Designing a nanobody against GreA

The chemical problem at this site is to bury oily and aromatic side chains while satisfying the carboxylates that lie among them. The target is GreA, a bacterial transcription elongation factor, and the binder is a nanobody. All structures and binding outcomes here were predicted by computation, and none was measured.

Target sequence: MENKKQILLTEEGYKKIENELEFLKTVRRKEVAERIKVAISFGDISENAEYDEAKNEQAQLEERIIKLENMLRNAVIIDESNIDASVVMIGSIVKVKDLDYDEELEYTMVGAAEADPYEFKISNESPVGKALLGRKAGDIVEVQVPDGIAKFEILDIRRQSGGTK

Starting nanobody: QVQLVESGGGLVQPGGSLRLSCVDSRSTFKRSDKNWYRQAPGKERELVAALIIRMPPEYADSVKGRFTISRDNAKNTVYLQMRDLKPEDTAVYYCNLRSRSTYTGDPWGQGTQVTVSS

Structure prediction before any mutation:
């Protein structure tokens, strides 16, 4: 897969990625390096479970760092002054009714890098996110999701500026 | 009383496979997020896999490609299929469900032990 696509981020999302990257490079790297150093000090690397775990952690850390660096390199920050509150776009907070479960939910539309379903931050690349993009309040959308076909009614759309409250 | 019953753990050689099960007889099973966590000795409990309602499954980077979370709504059961097991996967595995509309989780059960050693 070519990695030349732009990554759309809000100003808040870009800053969170910058902060995480700095923390990984300045704190976590040192912690893992020290963990490896301590494991080596016990001598026998070939049967050293702590060394193996530390090396695995190092590999995961470096992979995460590369991923975040690529996100920042390809990032395009959304001009929030142009967000039309009448249409769902990245940066929108969308109140929906899940018609199958008769539940009201609020999703924040974000790019894939900021997605966090537990915080109701859904990616514009996810099935639900794609289905909501470009829609207006009052629209009913039907989307194939992993647990079947879901129906949502869009109740309200507002901008992310000013926080979630 | 909420009681989630994990099962399917055991001793397995590196490279082996296990399928964990978690049964929850509550009527809210279908609309709850399903999670698998694990806790190795001396370490903090960590999220391994999540099946969040309406969303694609999510996995910890350390298990991505090897573990698969799934569910059977007729049996009120969530599964964790583990393949290509490694010694670092050794832990007590817990399932946990949480309400989609609030960030709350169930109390922890006893879990099921997975041990990967030659």
């Amino acid at each position: 897969m070519e990695n030349k696509k732009q990554i759309l981020l809000t100003e808040e999302g870009y800053k969170k990625i910058e902060n995480e990257l700095e923390f990984l490079k300045t704190v976590r790297r040192k912690e893992v390096a020290e963990r490896i150093k301590v494991a080596i000090s016990f001598g026998d690397i070939s049967e050293n479970a702590e060394y193996d775990e530390a090396k695995n952690e190092q590999a995961q850390l470096e992979e995460r760092i590369i991923k975040l660096e690529n996100m920042l390199r390809n990032a395009v920050i959304i001009d929030e002054s142009n967000i039309d509150a009448s249409v769902v776009m990245i940066g929108s907070i969308v109140k929906v009714k899940d018609l199958d479960y008769d539940e009201e939910l609020e999703y924040t539309m974000v790019g894939a890098a900021e997605a966090d379903p537990y915080e109701f931050k859904i990616s514009n690349e996810s099935p639900v996110g794609k289905a909501l993009l470009g829609r207006k309040a009052g629209d009913i959308v039907e989307v194939q999701v992993p647990d079947g076909i879901a129906k949502f009614e869009i109740l309200d759309i507002r901008r992310q500026s000013g926080g979630t409250k | 009383q909420v009681q989630l019953v994990e099962s399917g753990g055991g001793l397995v050689q590196p490279g082996g496979s296990l399928r964990l099960s978690c049964v929850d007889s509550r009527s809210t099973f279908k609309r709850s997020d399903k999670n698998w966590y694990r806790q190795a000795p001396g370490k903090e409990r960590e999220l391994v896999a999540a099946l969040i309602i309406r969303m694609p499954p999510e996995y910890a980077d350390s298990v991505k490609g090897r573990f698969t979370i799934s569910r059977d709504n007729a049996k009120n059961t969530v599964y964790l299929q583990m393949r290509d097991l490694k010694p670092e996967d050794t832990a007590v595995y817990y399932c946990n469900l949480r309400s989609r509309s609030t960030y709350t989780g169930d109390p922890w059960g006893q879990g099921t032990q997975v041990t990967v050693s030659s």

Residues are numbered sequentially along each chain, not by an antibody scheme. At the start, the nanobody's CDR2 reached GreA's P117, Y118 and a nearby hydrophobic patch, while arginines in CDR2 and CDR3 paired with target acids. Each mutant was compared with the working design, the best up to that point.

D33→I in CDR1 ranked lower. The aspartate had rested against the target's Y118, but the mutant could not be placed reliably on GreA, so its contacts offer no explanation.

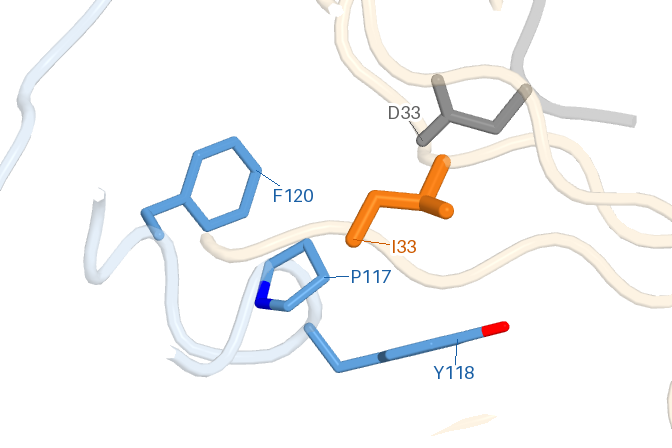
D33→I near the target's P117, Y118 and F120, with the old side chain gray, the new one orange and target residues blue. The close-ups each come from a single predicted structure, whose polar contacts are dashed; the text follows the consensus of the predictions, so the two can differ.

I52→L in CDR2 ranked far lower. The isoleucine had lain against GreA's P117 and Y118, and with leucine the binding mode became uncertain. Merely moving a side-chain branch may have disturbed a close fit.

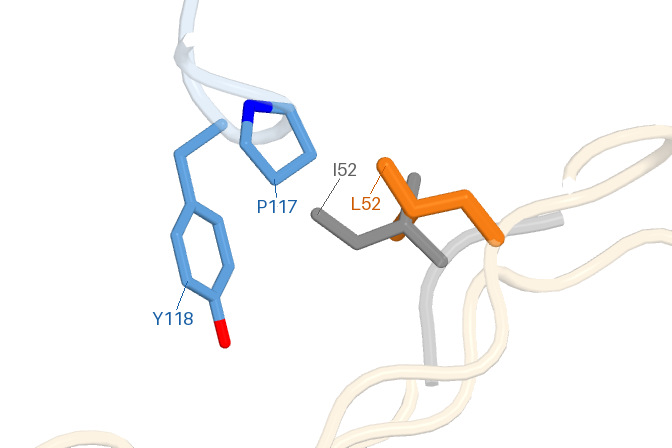
I52→L beside the target's P117 and Y118.

K30→S, I52→L and E58→V together ranked far higher and became the working design. Position 30 still only grazed the target's Y101, L52 kept the contacts with P117 and Y118, and V58 replaced glutamate against P117. The nanobody's hydrogen bond to Y118 passed from N35 to framework Y37, its L47 met that same ring, and its I53 reached Y101, while its R71 left the target's D147. Since leucine alone had hurt, one or both companions mattered. Valine plausibly suited the nonpolar proline better than a carboxylate did, but it was not tested separately.

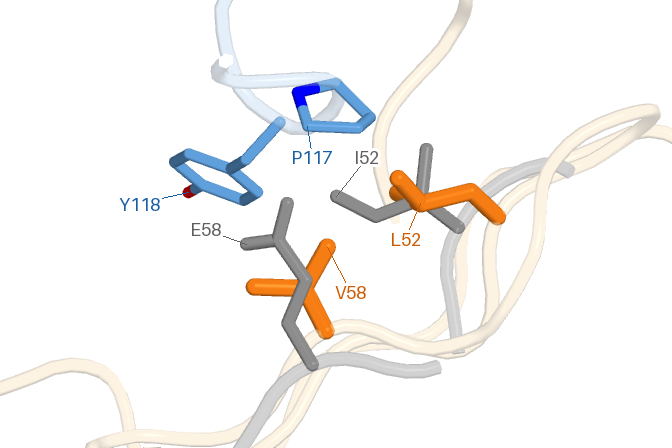
I52→L and E58→V with the target's P117 and Y118.

The pair R31→Y in CDR1 and R98→W in CDR3 ranked lower. Y31 gave up a salt bridge to GreA's E103, though it hydrogen-bonded to D98 and touched L105. The nanobody's R98 had bonded to the backbone of the target's Y118 and lain against Y118 and F120, whereas tryptophan made no lasting contact. The nanobody's R100 also lost its bridge to D98. The new rings apparently did not repay the lost polar interactions.

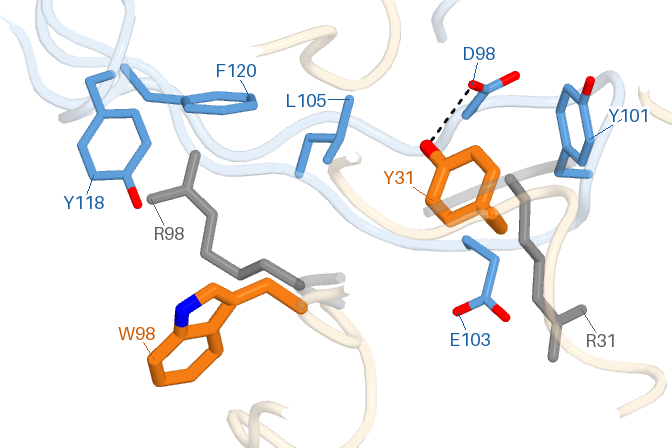
R31→Y and R98→W among the target's D98, Y101, E103, L105, Y118 and F120.

With S30→A and N35→Y, both in CDR1, the mutant ranked far lower. The old residues had only brushed the target's Y101 and Y118, respectively, yet no dependable complex emerged. A tyrosine at 35 may have crowded Y118, though the pair was not separated.

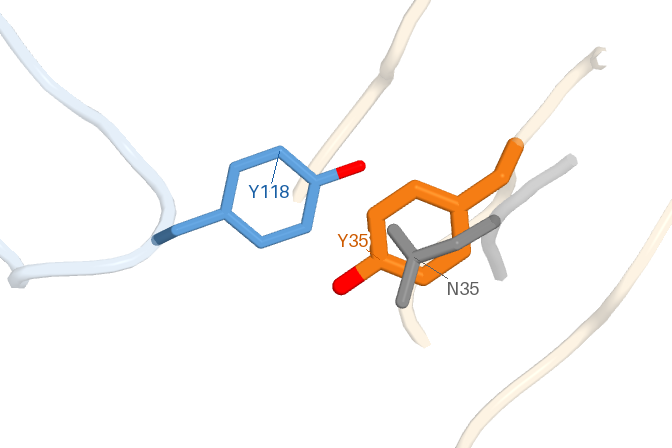
N35→Y next to the target's Y118.

R31→F alone ranked lower. Phenylalanine spread over GreA's D98, Y101, E103 and L105 but could not form the salt bridge to E103, and the nanobody's M55 lost touch with the target's Y107 and V128. As with tyrosine, broader contact seemed a poor exchange for a positive charge beside acids.

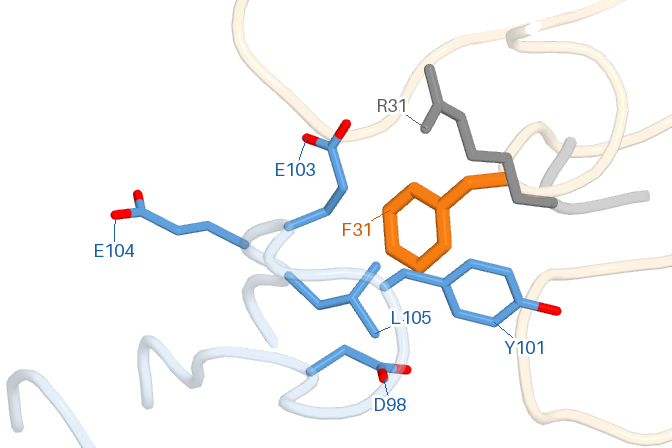
R31→F against the target's D98, Y101, E103 and L105.

Combining R100→L and Y103→H in CDR3 gave a far lower ranking. The arginine had bridged to the target's D98 and E103 and touched L105 and F120; leucine retained only L105. Histidine stayed against GreA's F120 but dropped the tyrosine's hydrogen bond to the E106 backbone. Either loss of polar pairing could have contributed.

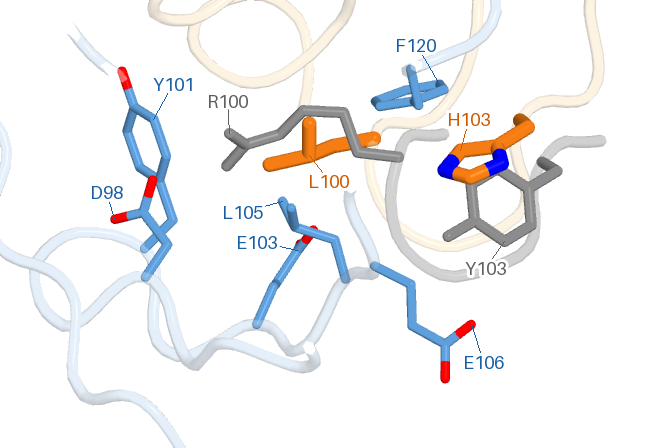
R100→L and Y103→H with the target's D98, E103, L105, E106 and F120.

The mutant carrying L52→D, R54→K and Y103→K ranked far lower. The nanobody's L52 had covered GreA's P117 and Y118, its R54 had paired with D98, D100 and D147, and its Y103 had bonded to the E106 backbone. The new interface was too uncertain to read, although burying an aspartate where leucine sat would be expected to be costly.

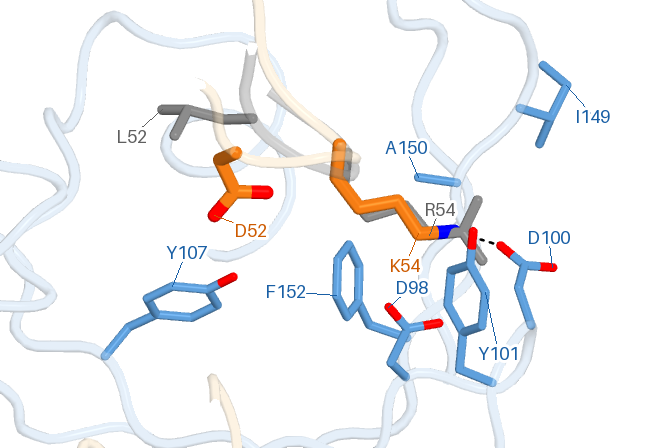
L52→D and R54→K, shown with the target's D98, D100, Y101, Y107 and F152.

R54→H in CDR2 ranked about level and was not kept. Arginine's salt bridges gave way to hydrogen bonds with the target's D98 and D147, while contact with V145, A150 and F152 persisted. A full positive charge thus seemed dispensable here, provided the side chain could both donate hydrogen bonds and cover the nonpolar surface.

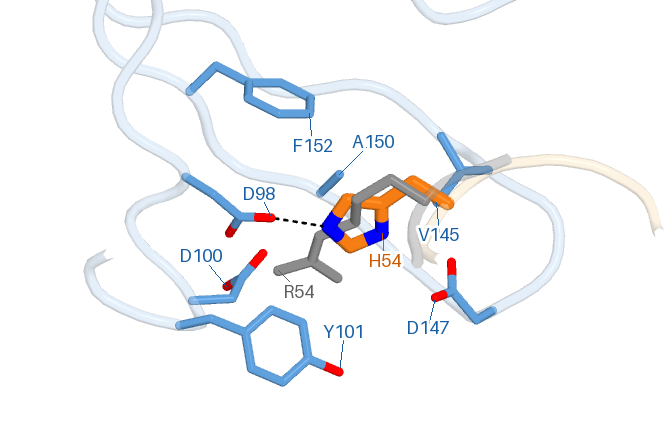
R54→H among the target's D98, D100, V145, D147, A150 and F152.

L52→N, P56→Y and R98→Y together ranked far lower. They replaced the leucine on GreA's P117 and Y118, the proline on P146 and the arginine bonded to the Y118 backbone. No trustworthy arrangement was found, and the damage cannot be assigned to one mutation.

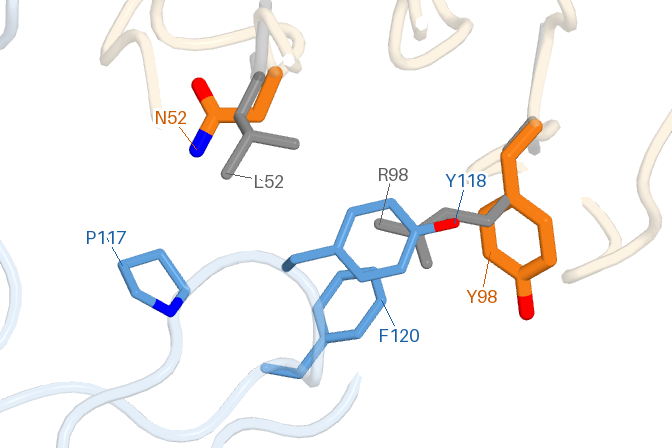
L52→N and R98→Y, laid onto the earlier design's pose, with the target's P117, Y118 and F120.

M55→F in CDR2 ranked higher and was carried forward. Phenylalanine met the same target residues as methionine, namely Y107, P117, I122 and V128, so the gain probably came from a larger, more rigid side chain filling this hydrophobic patch better. It came despite the nanobody's framework E88 now lying near GreA's similarly charged E53.

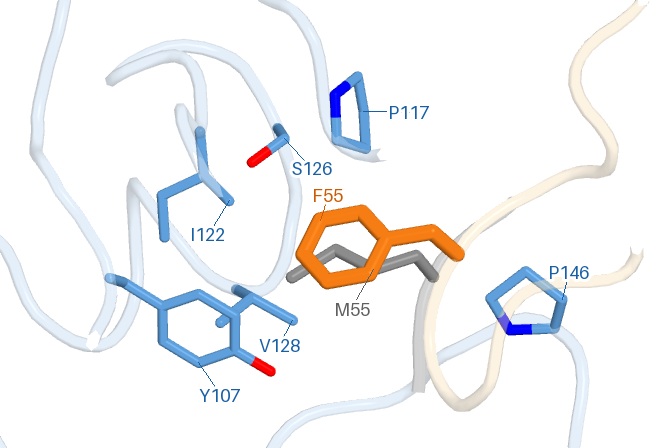
M55→F amid the target's Y107, P117, I122 and V128.

For R54→N with P56→W, the ranking was far lower. Asparagine hydrogen-bonded to the target's D98 and touched V145, but lost D100, Y101, D147, A150 and F152. Tryptophan still met GreA's P146, and the nanobody's R71 picked up a salt bridge to D147. Asparagine may have been too small for its site, or removing proline may have loosened CDR2.

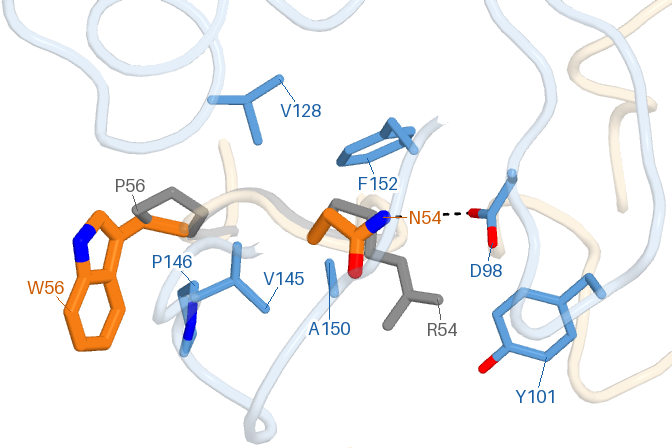
R54→N and P56→W near the target's D98, V145, P146, A150 and F152.

R54→H combined with Y103→R ranked higher, and both entered the working design. Histidine again replaced salt bridges with hydrogen bonds to GreA's D98 and D147. The new arginine preserved the tyrosine's bond to the E106 backbone and its contact with F120, and the nanobody's F55 now also reached the target's S126. Histidine alone had been neutral, which points toward R103 suiting this acidic surface, but that earlier comparison lacked F55.

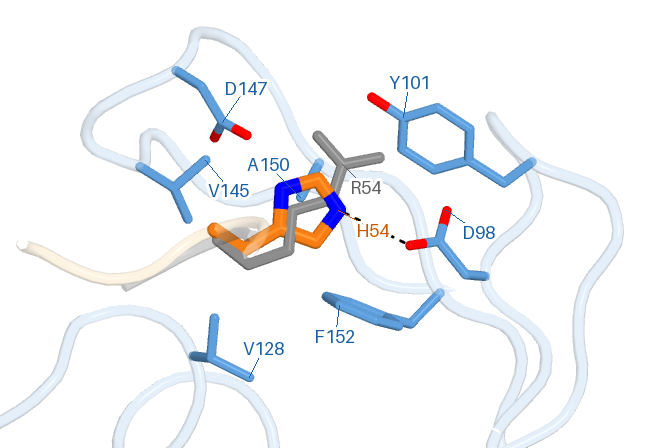
R54→H with the target's D98, V145, D147, A150 and F152.

H54→R together with R100→K ranked far lower. R54 recovered its salt bridges to the target's D98, D100 and D147, while K100 kept L105 and F120 but lost the bridges to D98 and E103. The nanobody's F55 also withdrew from S126. Because arginine and histidine had earlier been comparable at 54, lysine is the likelier cause, perhaps lacking arginine's reach and forked hydrogen-bonding group.

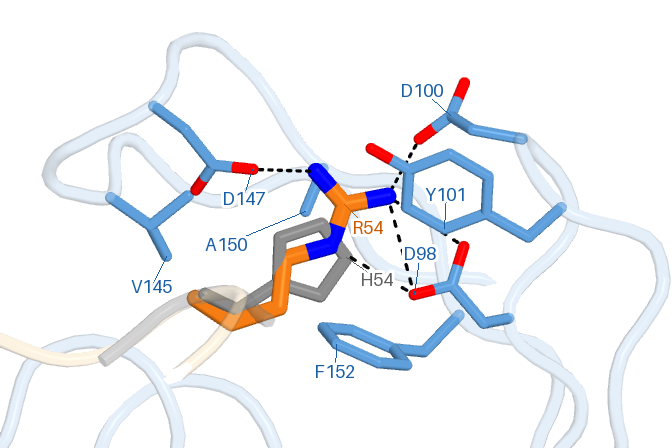
H54→R among the target's D98, D100, Y101, D147 and F152.

H54→V and P56→L jointly ranked far lower. Valine touched GreA's V145 and F152 but lost the hydrogen bonds to D98 and D147, and leucine scarcely reached P146. The nanobody's R71 again paired with D147, while its F55, R100 and S101 each shed contact. Hydrophobicity alone seemed insufficient at 54, although the proline's loss confounds that reading.

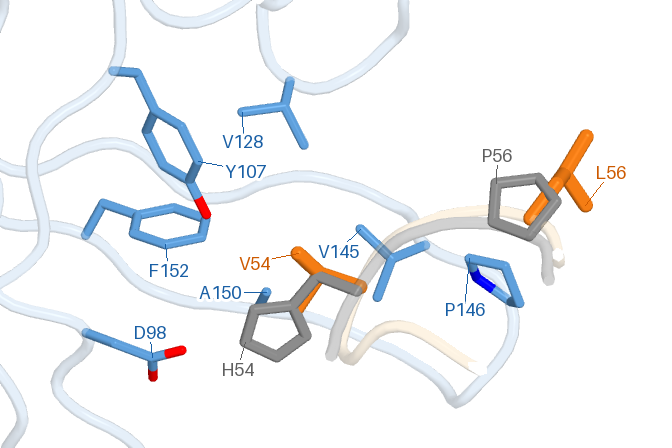
H54→V and P56→L beside the target's D98, V145, P146 and F152.

S30→F left the ranking essentially unchanged and was not adopted. Both side chains only skimmed the target's Y101, suggesting a tolerant position at the rim.

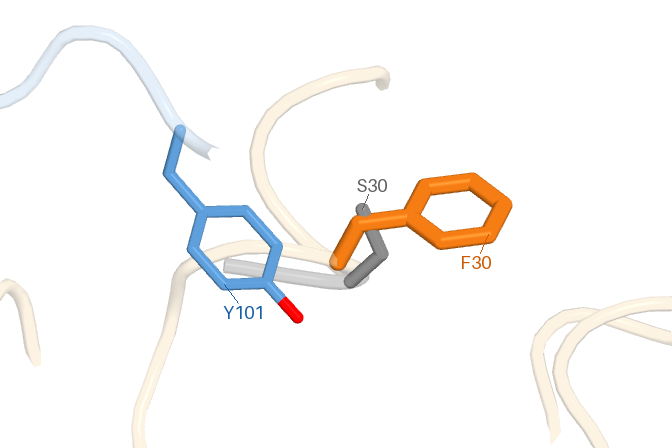
S30→F near the target's Y101.

The best design was therefore the one reached with R54→H and Y103→R, which also carried K30→S, I52→L, M55→F and E58→V. It ranked far higher than the start, with a confidently predicted interface.

Final nanobody: QVQLVESGGGLVQPGGSLRLSCVDSRSTFSRSDKNWYRQAPGKERELVAALLIHFPPVYADSVKGRFTISRDNAKNTVYLQMRDLKPEDTAVYYCNLRSRSTRTGDPWGQGTQVTVSS

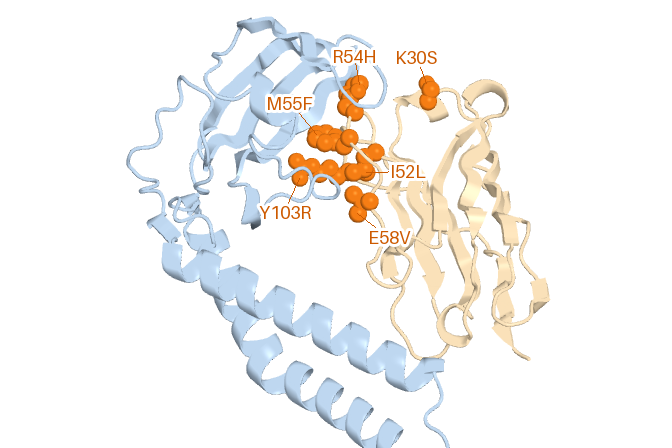
The final complex, with GreA pale blue, the nanobody pale orange and side chains that differ from the start as orange spheres.

The predictions favor a binder that surrounds GreA's P117 and Y118 with nonpolar side chains, offers Y118 a hydrogen bond from Y37, and fills the target's Y107, I122 and V128 patch with phenylalanine at 55. Leucine at 52 was favored only alongside S30 and V58. Position 54 suits histidine or arginine, able to bond to the target's D98 and D147 while covering V145, A150 and F152. The nanobody's arginines at 31 and 100 suit the acidic region around GreA's E103, and those at 98 and 103 bond to target backbone beside F120. The predictions disfavor an aromatic at 31 and isoleucine at 33. On the less certain evidence of combined mutations, they also argue against polar residues at 52, small ones at 54, tyrosine at 35, and replacing the nanobody's P56, R98 or R100, even with lysine at 100.